# Side-chain swaps in a minibinder against phospholipase A2

The target was phospholipase A2, with this sequence: MKTLLLLAVTMAIGLLQVHGTMADFQKMIKFTTGKEPLTSYGFYGCHCGAGSRGTPKDATDWCCRAHDCCYENLKKRGCRTTFQSYNFIFQRGQIVCGDQDFCKRRLCQCDKTAADCLDRNRRTYNKNLQYYNNLLCFGSAPKC

The starting minibinder had this sequence: NEEVEDHLDLLQALAERVKAGDDEHALLLAMTAVHFKKKNPKLSERAKRLLADIKSVVEKVAAKSPEEVAAHYREYLKELD

Structure prediction before any mutation:
Amino acid sequence: MKTLLLLAVTMAIGLLQVHGTMADFQKMIKFTTGKEPLTSYGFYGCHCGAGSRGTPKDATDWCCRAHDCCYENLKKRGCRTTFQSYNFIFQRGQIVCGDQDFCKRRLCQCDKTAADCLDRNRRTYNKNLQYYNNLLCFGSAPKC
Amino acid sequence: NEEVEDHLDLLQALAERVKAGDDEHALLLAMTAVHFKKKNPKLSERAKRLLADIKSVVEKVAAKSPEEVAAHYREYLKELD
Repeated sequence: MKTLLLLAVTMAIGLLQVHGTMADFQKMIKFTTGKEPLTSYGFYGCHCGAGSRGTPKDATDWCCRAHDCCYENLKKRGCRTTFQSYNFIFQRGQIVCGDQDFCKRRLCQCDKTAADCLDRNRRTYNKNLQYYNNLLCFGSAPKC
Repeated sequence: NEEVEDHLDLLQALAERVKAGDDEHALLLAMTAVHFKKKNPKLSERAKRLLADIKSVVEKVAAKSPEEVAAHYREYLKELD
């Protein structure tokens, strides 16, 4: 009985990874930056999370703009993005995308690049931009 | 307190955007609402009403989504009960 319960829990945890790229990306962000992904980056600036227009406010916001462009390119190439899961591991402090089909591999690379970018810029993370009102984001987003 | 109310303001604004047709942000709305609920075990009446509204908004997006996408939303909807 306890063994069957442990197997069921293990299988359920494995099935939870089917929640798509947003869960995988959050794990990457937490791994690289140490910050809580949703509260730290869910409403940050003009392009992190909820935002989609205006000039990026800082280096962190530019990471998110570049991530948006990465996804846009994949969508143009016929790839699913938001709900597509992929394979990756954490190895020696690095995100390593697995050998997998084109769309999954490229999507993993989009998320890895963004997570590493956010980590490189954490020293200039601006708490005043953490919960930014997107009505203050004027004009169109920079071209990809 | 102030941080909780700021978070509720942003959740409310995002919910209004999704309600107005910004369906691409419905997943972010669902995820952040569930996170808020887990972080705040004592919910104000405002928070209870907002989370109920968010559940309704996400249900409408799920209903017009392909089945595989709708299944993802249903997992978050269970967390919002």

All structures and binding effects described here were predicted, and none was measured.

1. M31H, in helix 2 of the binder, was predicted to diminish binding relative to the starting design, the first incumbent. The methionine had rested against target M22, and with histidine there the model could not place the binder reliably. A flexible, nonpolar chain probably suited that sulfur-containing neighbour better than a rigid, polar ring did.

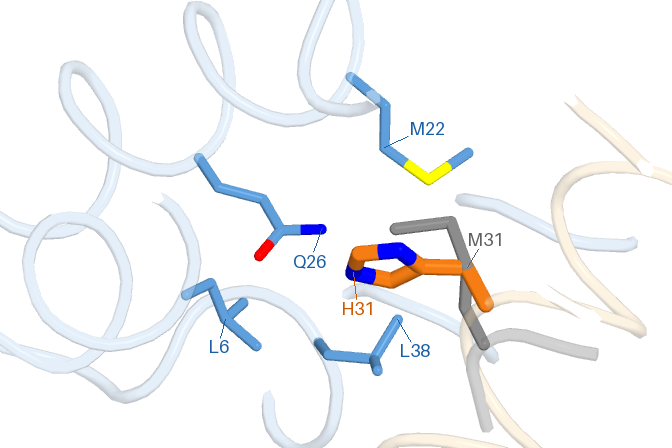
The M31H swap, with the old side chain in gray, the new one in orange, and target L6, M22, Q26 and L38 in blue. The close-ups each come from a single predicted structure, whose polar contacts are dashed; the discussion ignores those that don't recur across predictions.

2. Y73K, in helix 4, made the design far less likely to bind, by the model. The tyrosine had leaned on target F83, an aromatic loop residue, and the lysine design had no dependable bound structure. Losing the contact between the rings, and putting a charge beside phenylalanine, could both have contributed.

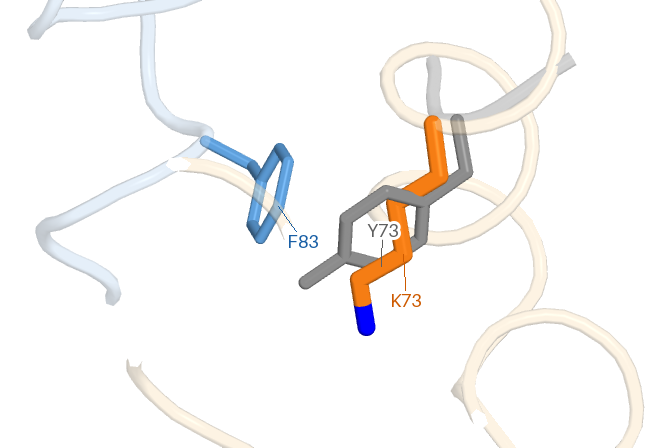
Y73K laid onto the incumbent's pose, beside target F83.

3. R17V, in helix 1, was predicted to be very harmful. The arginine had made a hydrogen bond to the backbone of target A50, while the valine design found no convincing position on the target. Valine is short and has no side-chain donor, so it presumably left that backbone without its partner.

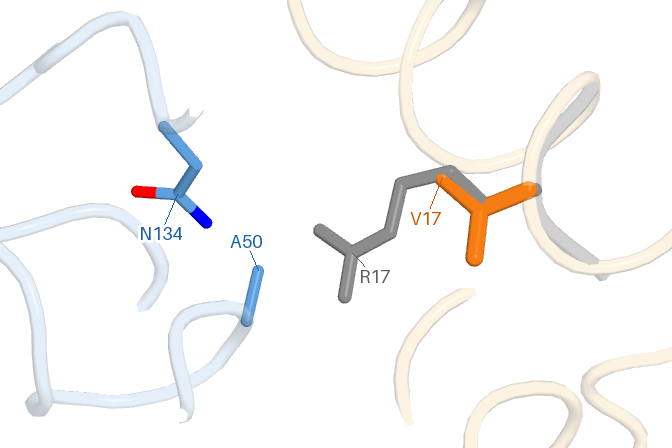
R17V superposed on the incumbent's pose, with target A50 and N134.

4. With M31Y, the design was less likely to bind than the incumbent, by the model. The swap put an aromatic ring where methionine had met target M22, and the resulting complex was too uncertain to read contacts from. Histidine and tyrosine had now both done worse here, which suggested that the site preferred a slim, adaptable side chain.

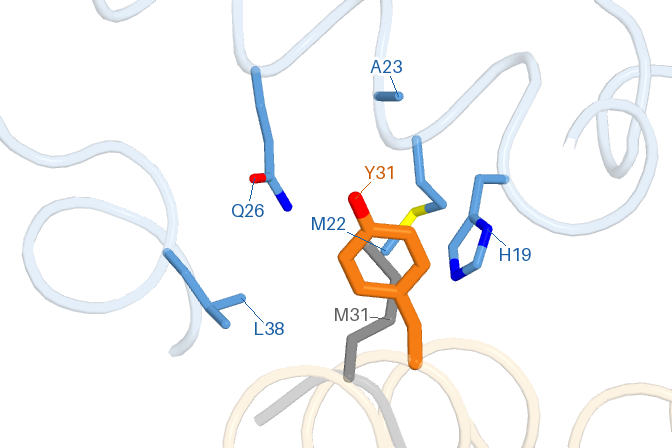
M31Y among target H19, M22, A23, Q26 and L38.

5. R17E was predicted to diminish binding. Glutamate normally accepts hydrogen bonds, so it was an unlikely substitute for arginine as a donor to the backbone of target A50. No reliable binding mode emerged, and the contacts did not explain why reversing the charge cost less than valine had.

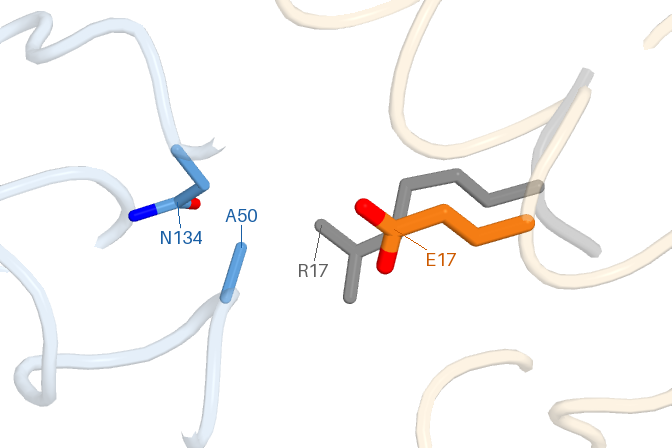
R17E near target A50 and N134.

6. R17F was predicted to diminish binding sharply. Phenylalanine supplied bulk but no donor for the backbone of target A50, and the binder's placement became uncertain. Taken with valine and glutamate, this suggested that the position depended on arginine's combination of reach and hydrogen bonding.

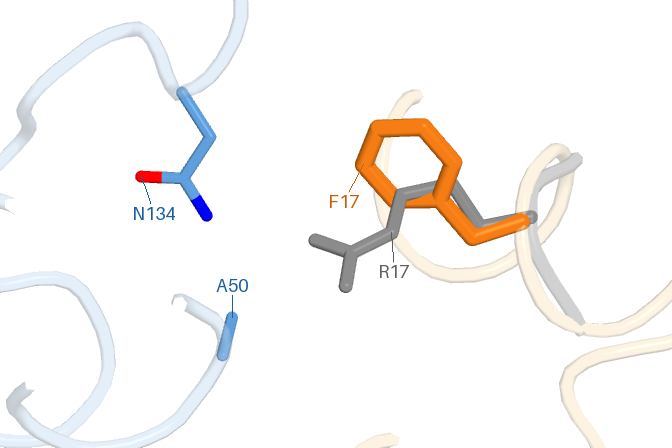
R17F laid onto the incumbent's pose, with target A50 and N134.

7. L28S, in helix 2, left the design much less likely to bind, by the model. The leucine had covered target G49 and A50, loop residues small enough to let a side chain come close to the backbone. The serine design gave no trustworthy complex, probably because a small hydroxyl group could not replace that nonpolar cover.

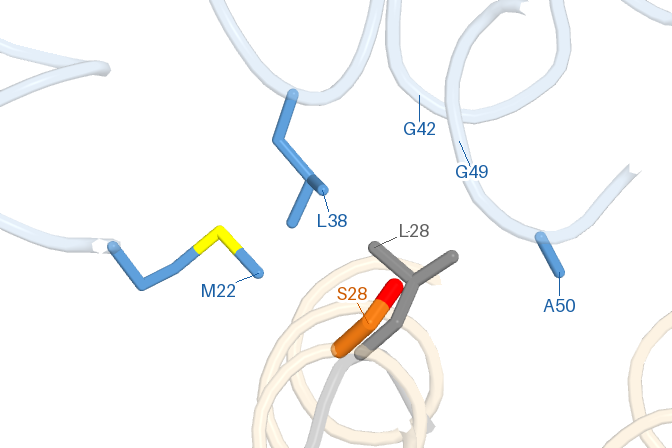
L28S with target M22, L38, G42, G49 and A50.

8. E24R, in the binder loop before helix 2, was predicted to be harmful, and the starting design remained the incumbent. The glutamate had only grazed target K75, yet with arginine the model no longer settled on a bound arrangement. Charges act beyond direct contact, so turning attraction to the lysine into repulsion was a plausible cause.

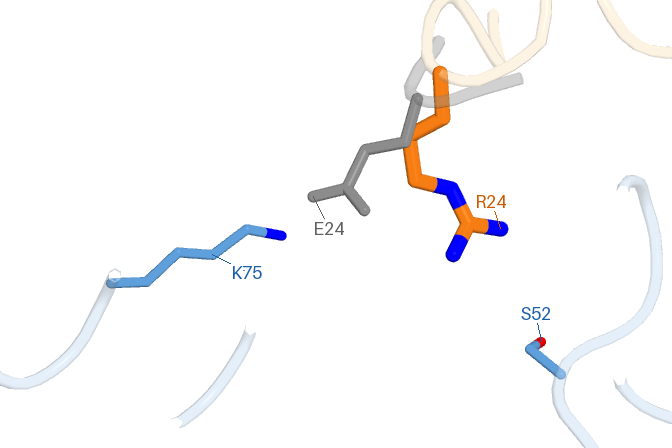
E24R near target S52 and K75.

9. A13Q, in helix 1, was predicted to boost binding, and this design became the incumbent. The alanine had made no consistent contact with the target, whereas glutamine formed a hydrogen bond to target N133. The longer side chain apparently bridged the gap to that loop, pairing two amides without adding a charge.

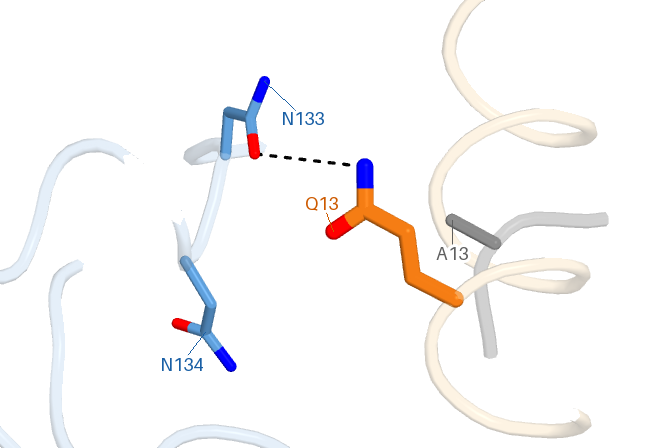
A13Q beside target N133 and N134.

10. V69E, in helix 4, made the design far more likely to bind, by the model, and was carried forward with A13Q. Both valine and glutamate lay against target F83, while over in helix 1 the binder's H7 and L11 gained contacts with target F43. The local contact did not explain so large a gain. The binder may have seated itself better overall, and the negative charge may have suited nearby target R80, although no salt bridge from E69 was seen.

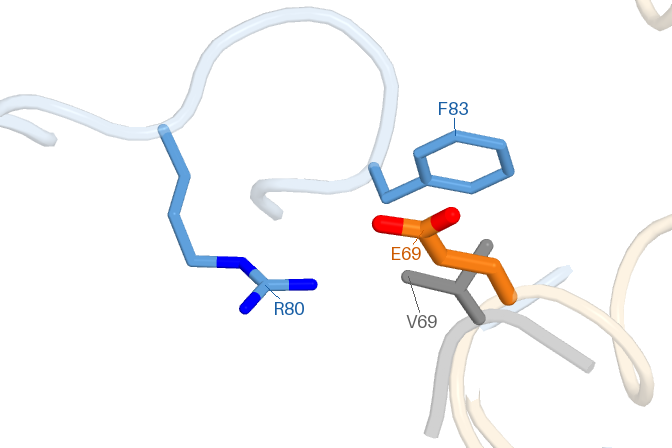
V69E with target R80 and F83.

11. L27F, in helix 2, was predicted to be harmless but no improvement, so the incumbent kept its leucine. Phenylalanine touched target M22, T82 and F83, just as leucine had. This largely nonpolar patch seemed to have room for a ring without rewarding the extra size.

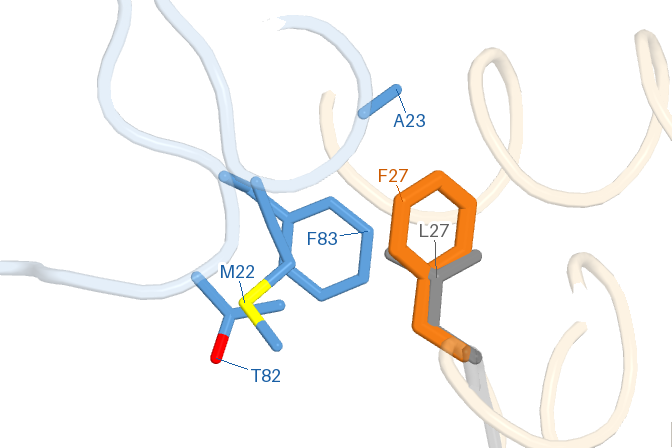
L27F among target M22, A23, T82 and F83.

12. M31Y, now made on the A13Q/V69E incumbent, was predicted to be very harmful. This time the contacts could be read: methionine had met target M22, and tyrosine reached target Q26 and L38 as well. Touching more of the target did not amount to a better fit. The ring may have crowded the face of the target's helices, or held its hydroxyl where it lacked a good partner.

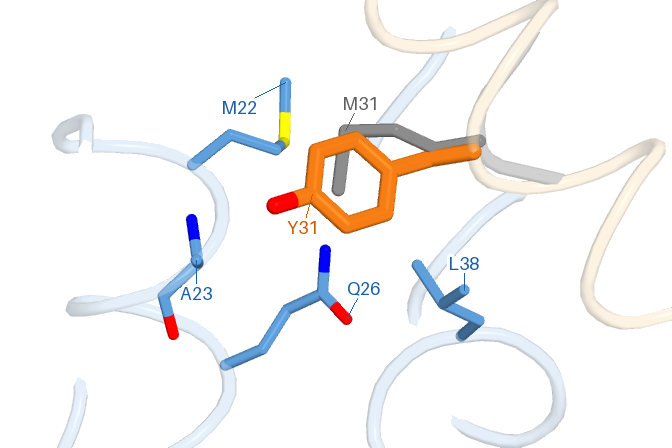
M31Y with target M22, A23, Q26 and L38.

13. E69R was predicted to diminish binding greatly. The glutamate had sat against target F83, and the arginine design could not be positioned with any certainty. Since glutamate had outperformed both neutral valine and positive arginine, a preference for negative charge near target R80 was a reasonable inference, though arginine's size could also have mattered.

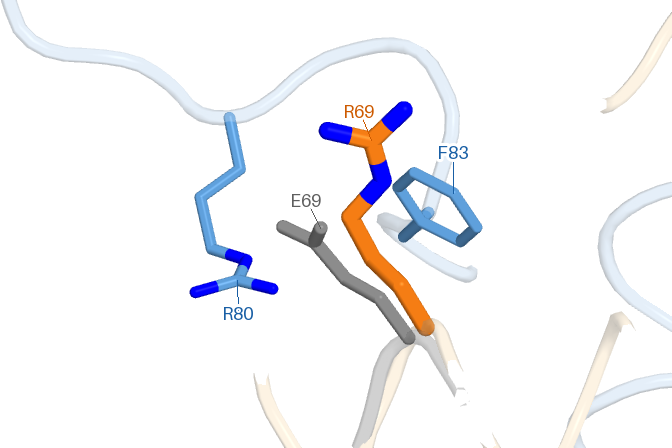
E69R superposed on the incumbent's pose, with target R80 and F83.

14. L28M left the design about as likely to bind as the incumbent, by the model, and was not kept. Methionine preserved leucine's contacts with target G49 and A50. Elsewhere, binder Q13 regained its hydrogen bond to target N133, which had not held steady in the incumbent, and binder H35 made one to target T39, while binder T32 lost touch with target L38. Set beside the serine result, this suggested that position 28 needed a sizeable nonpolar side chain but allowed some freedom in its shape.

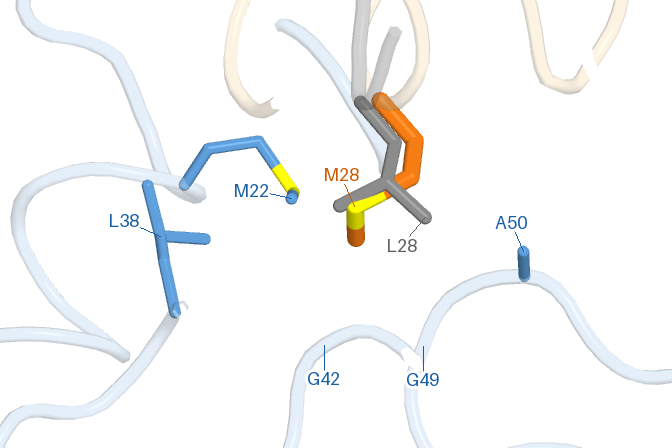
L28M with target M22, L38, G42, G49 and A50.

15. E68D, in helix 4, was predicted to leave binding essentially unchanged, and the incumbent stood. Aspartate kept the salt bridge to target R80 despite being one methylene shorter. Binder H35 picked up a contact with target T39, and binder H72 lost one with target V18. Either acid seemed adequate, perhaps because the target's long arginine could adjust to the difference.

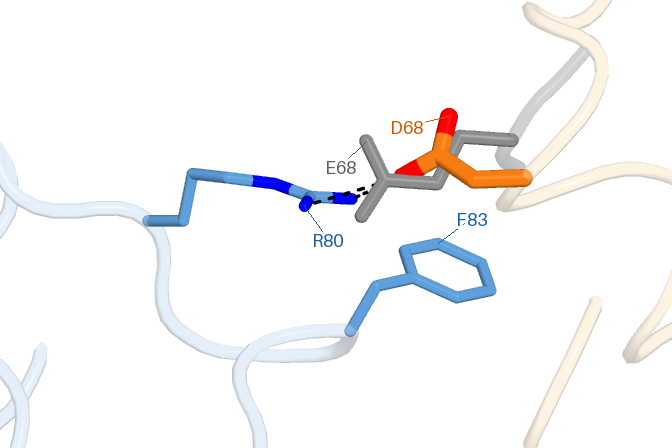
E68D beside target R80 and F83.

16. L11M, in helix 1, was predicted to be helpful, and it joined A13Q/V69E in the incumbent. Leucine had lain against target F43, which methionine only brushed. Contacts were also lost between binder H7 and target F43, and between binder T32 and target L38. These losses did not explain the gain. The unbranched side chain might have let the binder's helices settle differently, but that was conjecture.

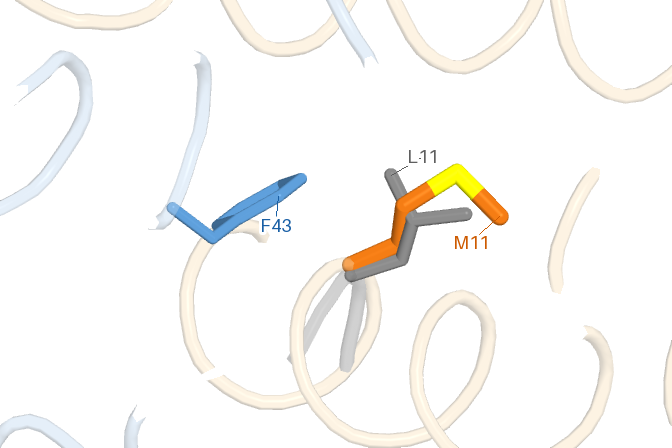
L11M next to target F43.

17. H72T, in helix 4, was predicted to be harmless, with no gain to carry forward. The histidine had touched target V18, H19 and F83 and made a hydrogen bond to the backbone of target H19. Threonine retained only the contact with target F83. That so much could go at no evident cost suggested that this residue's hold on the target's V18 and H19 contributed little.

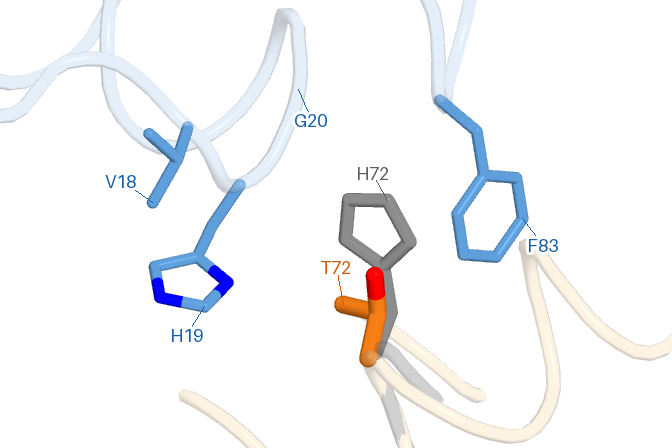
H72T with target V18, H19, G20 and F83.

18. D6K, in helix 1, made the design neither more nor less likely to bind, by the model, and the aspartate stayed. Both side chains rested on target Y131, and in the lysine design binder L10 also reached target Y132. Unlike the charge reversals at binder positions 17, 24 and 69, this one was tolerated, probably because the contact with a neutral tyrosine depended little on the sign of the charge.

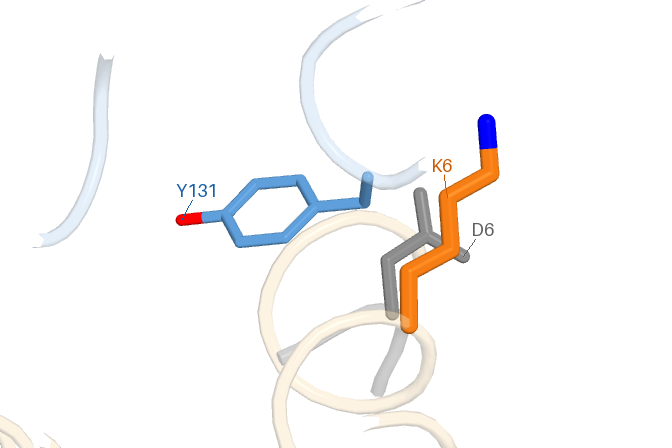
D6K beside target Y131.

The best design overall was L11M/A13Q/V69E, which by the model was far more likely to bind than the start and had a confidently predicted interface. Its sequence was: NEEVEDHLDLMQQLAERVKAGDDEHALLLAMTAVHFKKKNPKLSERAKRLLADIKSVVEKVAAKSPEEEAAHYREYLKELD

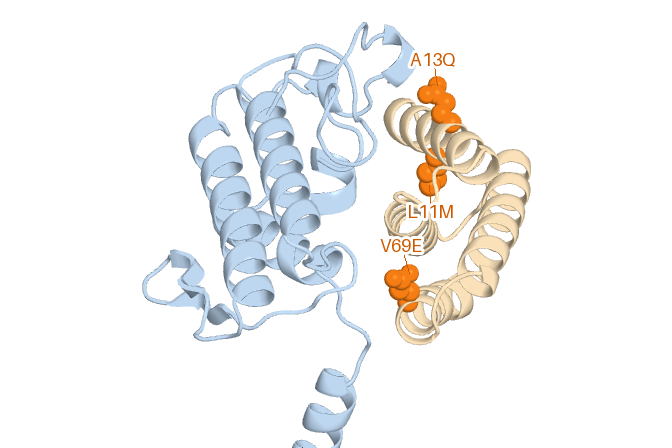
The whole final complex, with the target in pale blue, the binder in pale orange and the L11M/A13Q/V69E side chains as orange spheres.

The predictions favored a binder that laid nonpolar side chains across the target's M22, L38, F43, G49, A50 and F83. In the final complex, binder L27, L28 and M31 gathered around target M22, binder L10, L14 and T32 met target F43, and binder L27, E69, H72 and Y73 surrounded target F83. Position 27 accepted leucine or phenylalanine, and position 28 accepted leucine or methionine. Position 31 did better with methionine than with either ring tried, and position 73 did far better with tyrosine than with lysine. Binder L10, L14 and T32 were never swapped, so their importance rested on the modelled contacts alone.

Around that nonpolar centre, the predictions favored particular polar groups on the binder. These were arginine at 17 to reach the backbone of target A50, glutamate at 24, which formed a salt bridge with target K75 in the final complex, and glutamate at 69, the swap with the largest predicted gain. Glutamine at 13 and methionine at 11 were also preferred, although neither kept a firm target contact in the final structure. There was more latitude at binder position 6, which took either charge, at 68, which took either acid, and at 72, which took threonine as readily as histidine.

The swaps to avoid, by these predictions, were those that removed the hydrogen-bond donor at binder position 17, put a small polar residue at 28 or a ring at 31, or brought positive charge to 24, 69 or 73.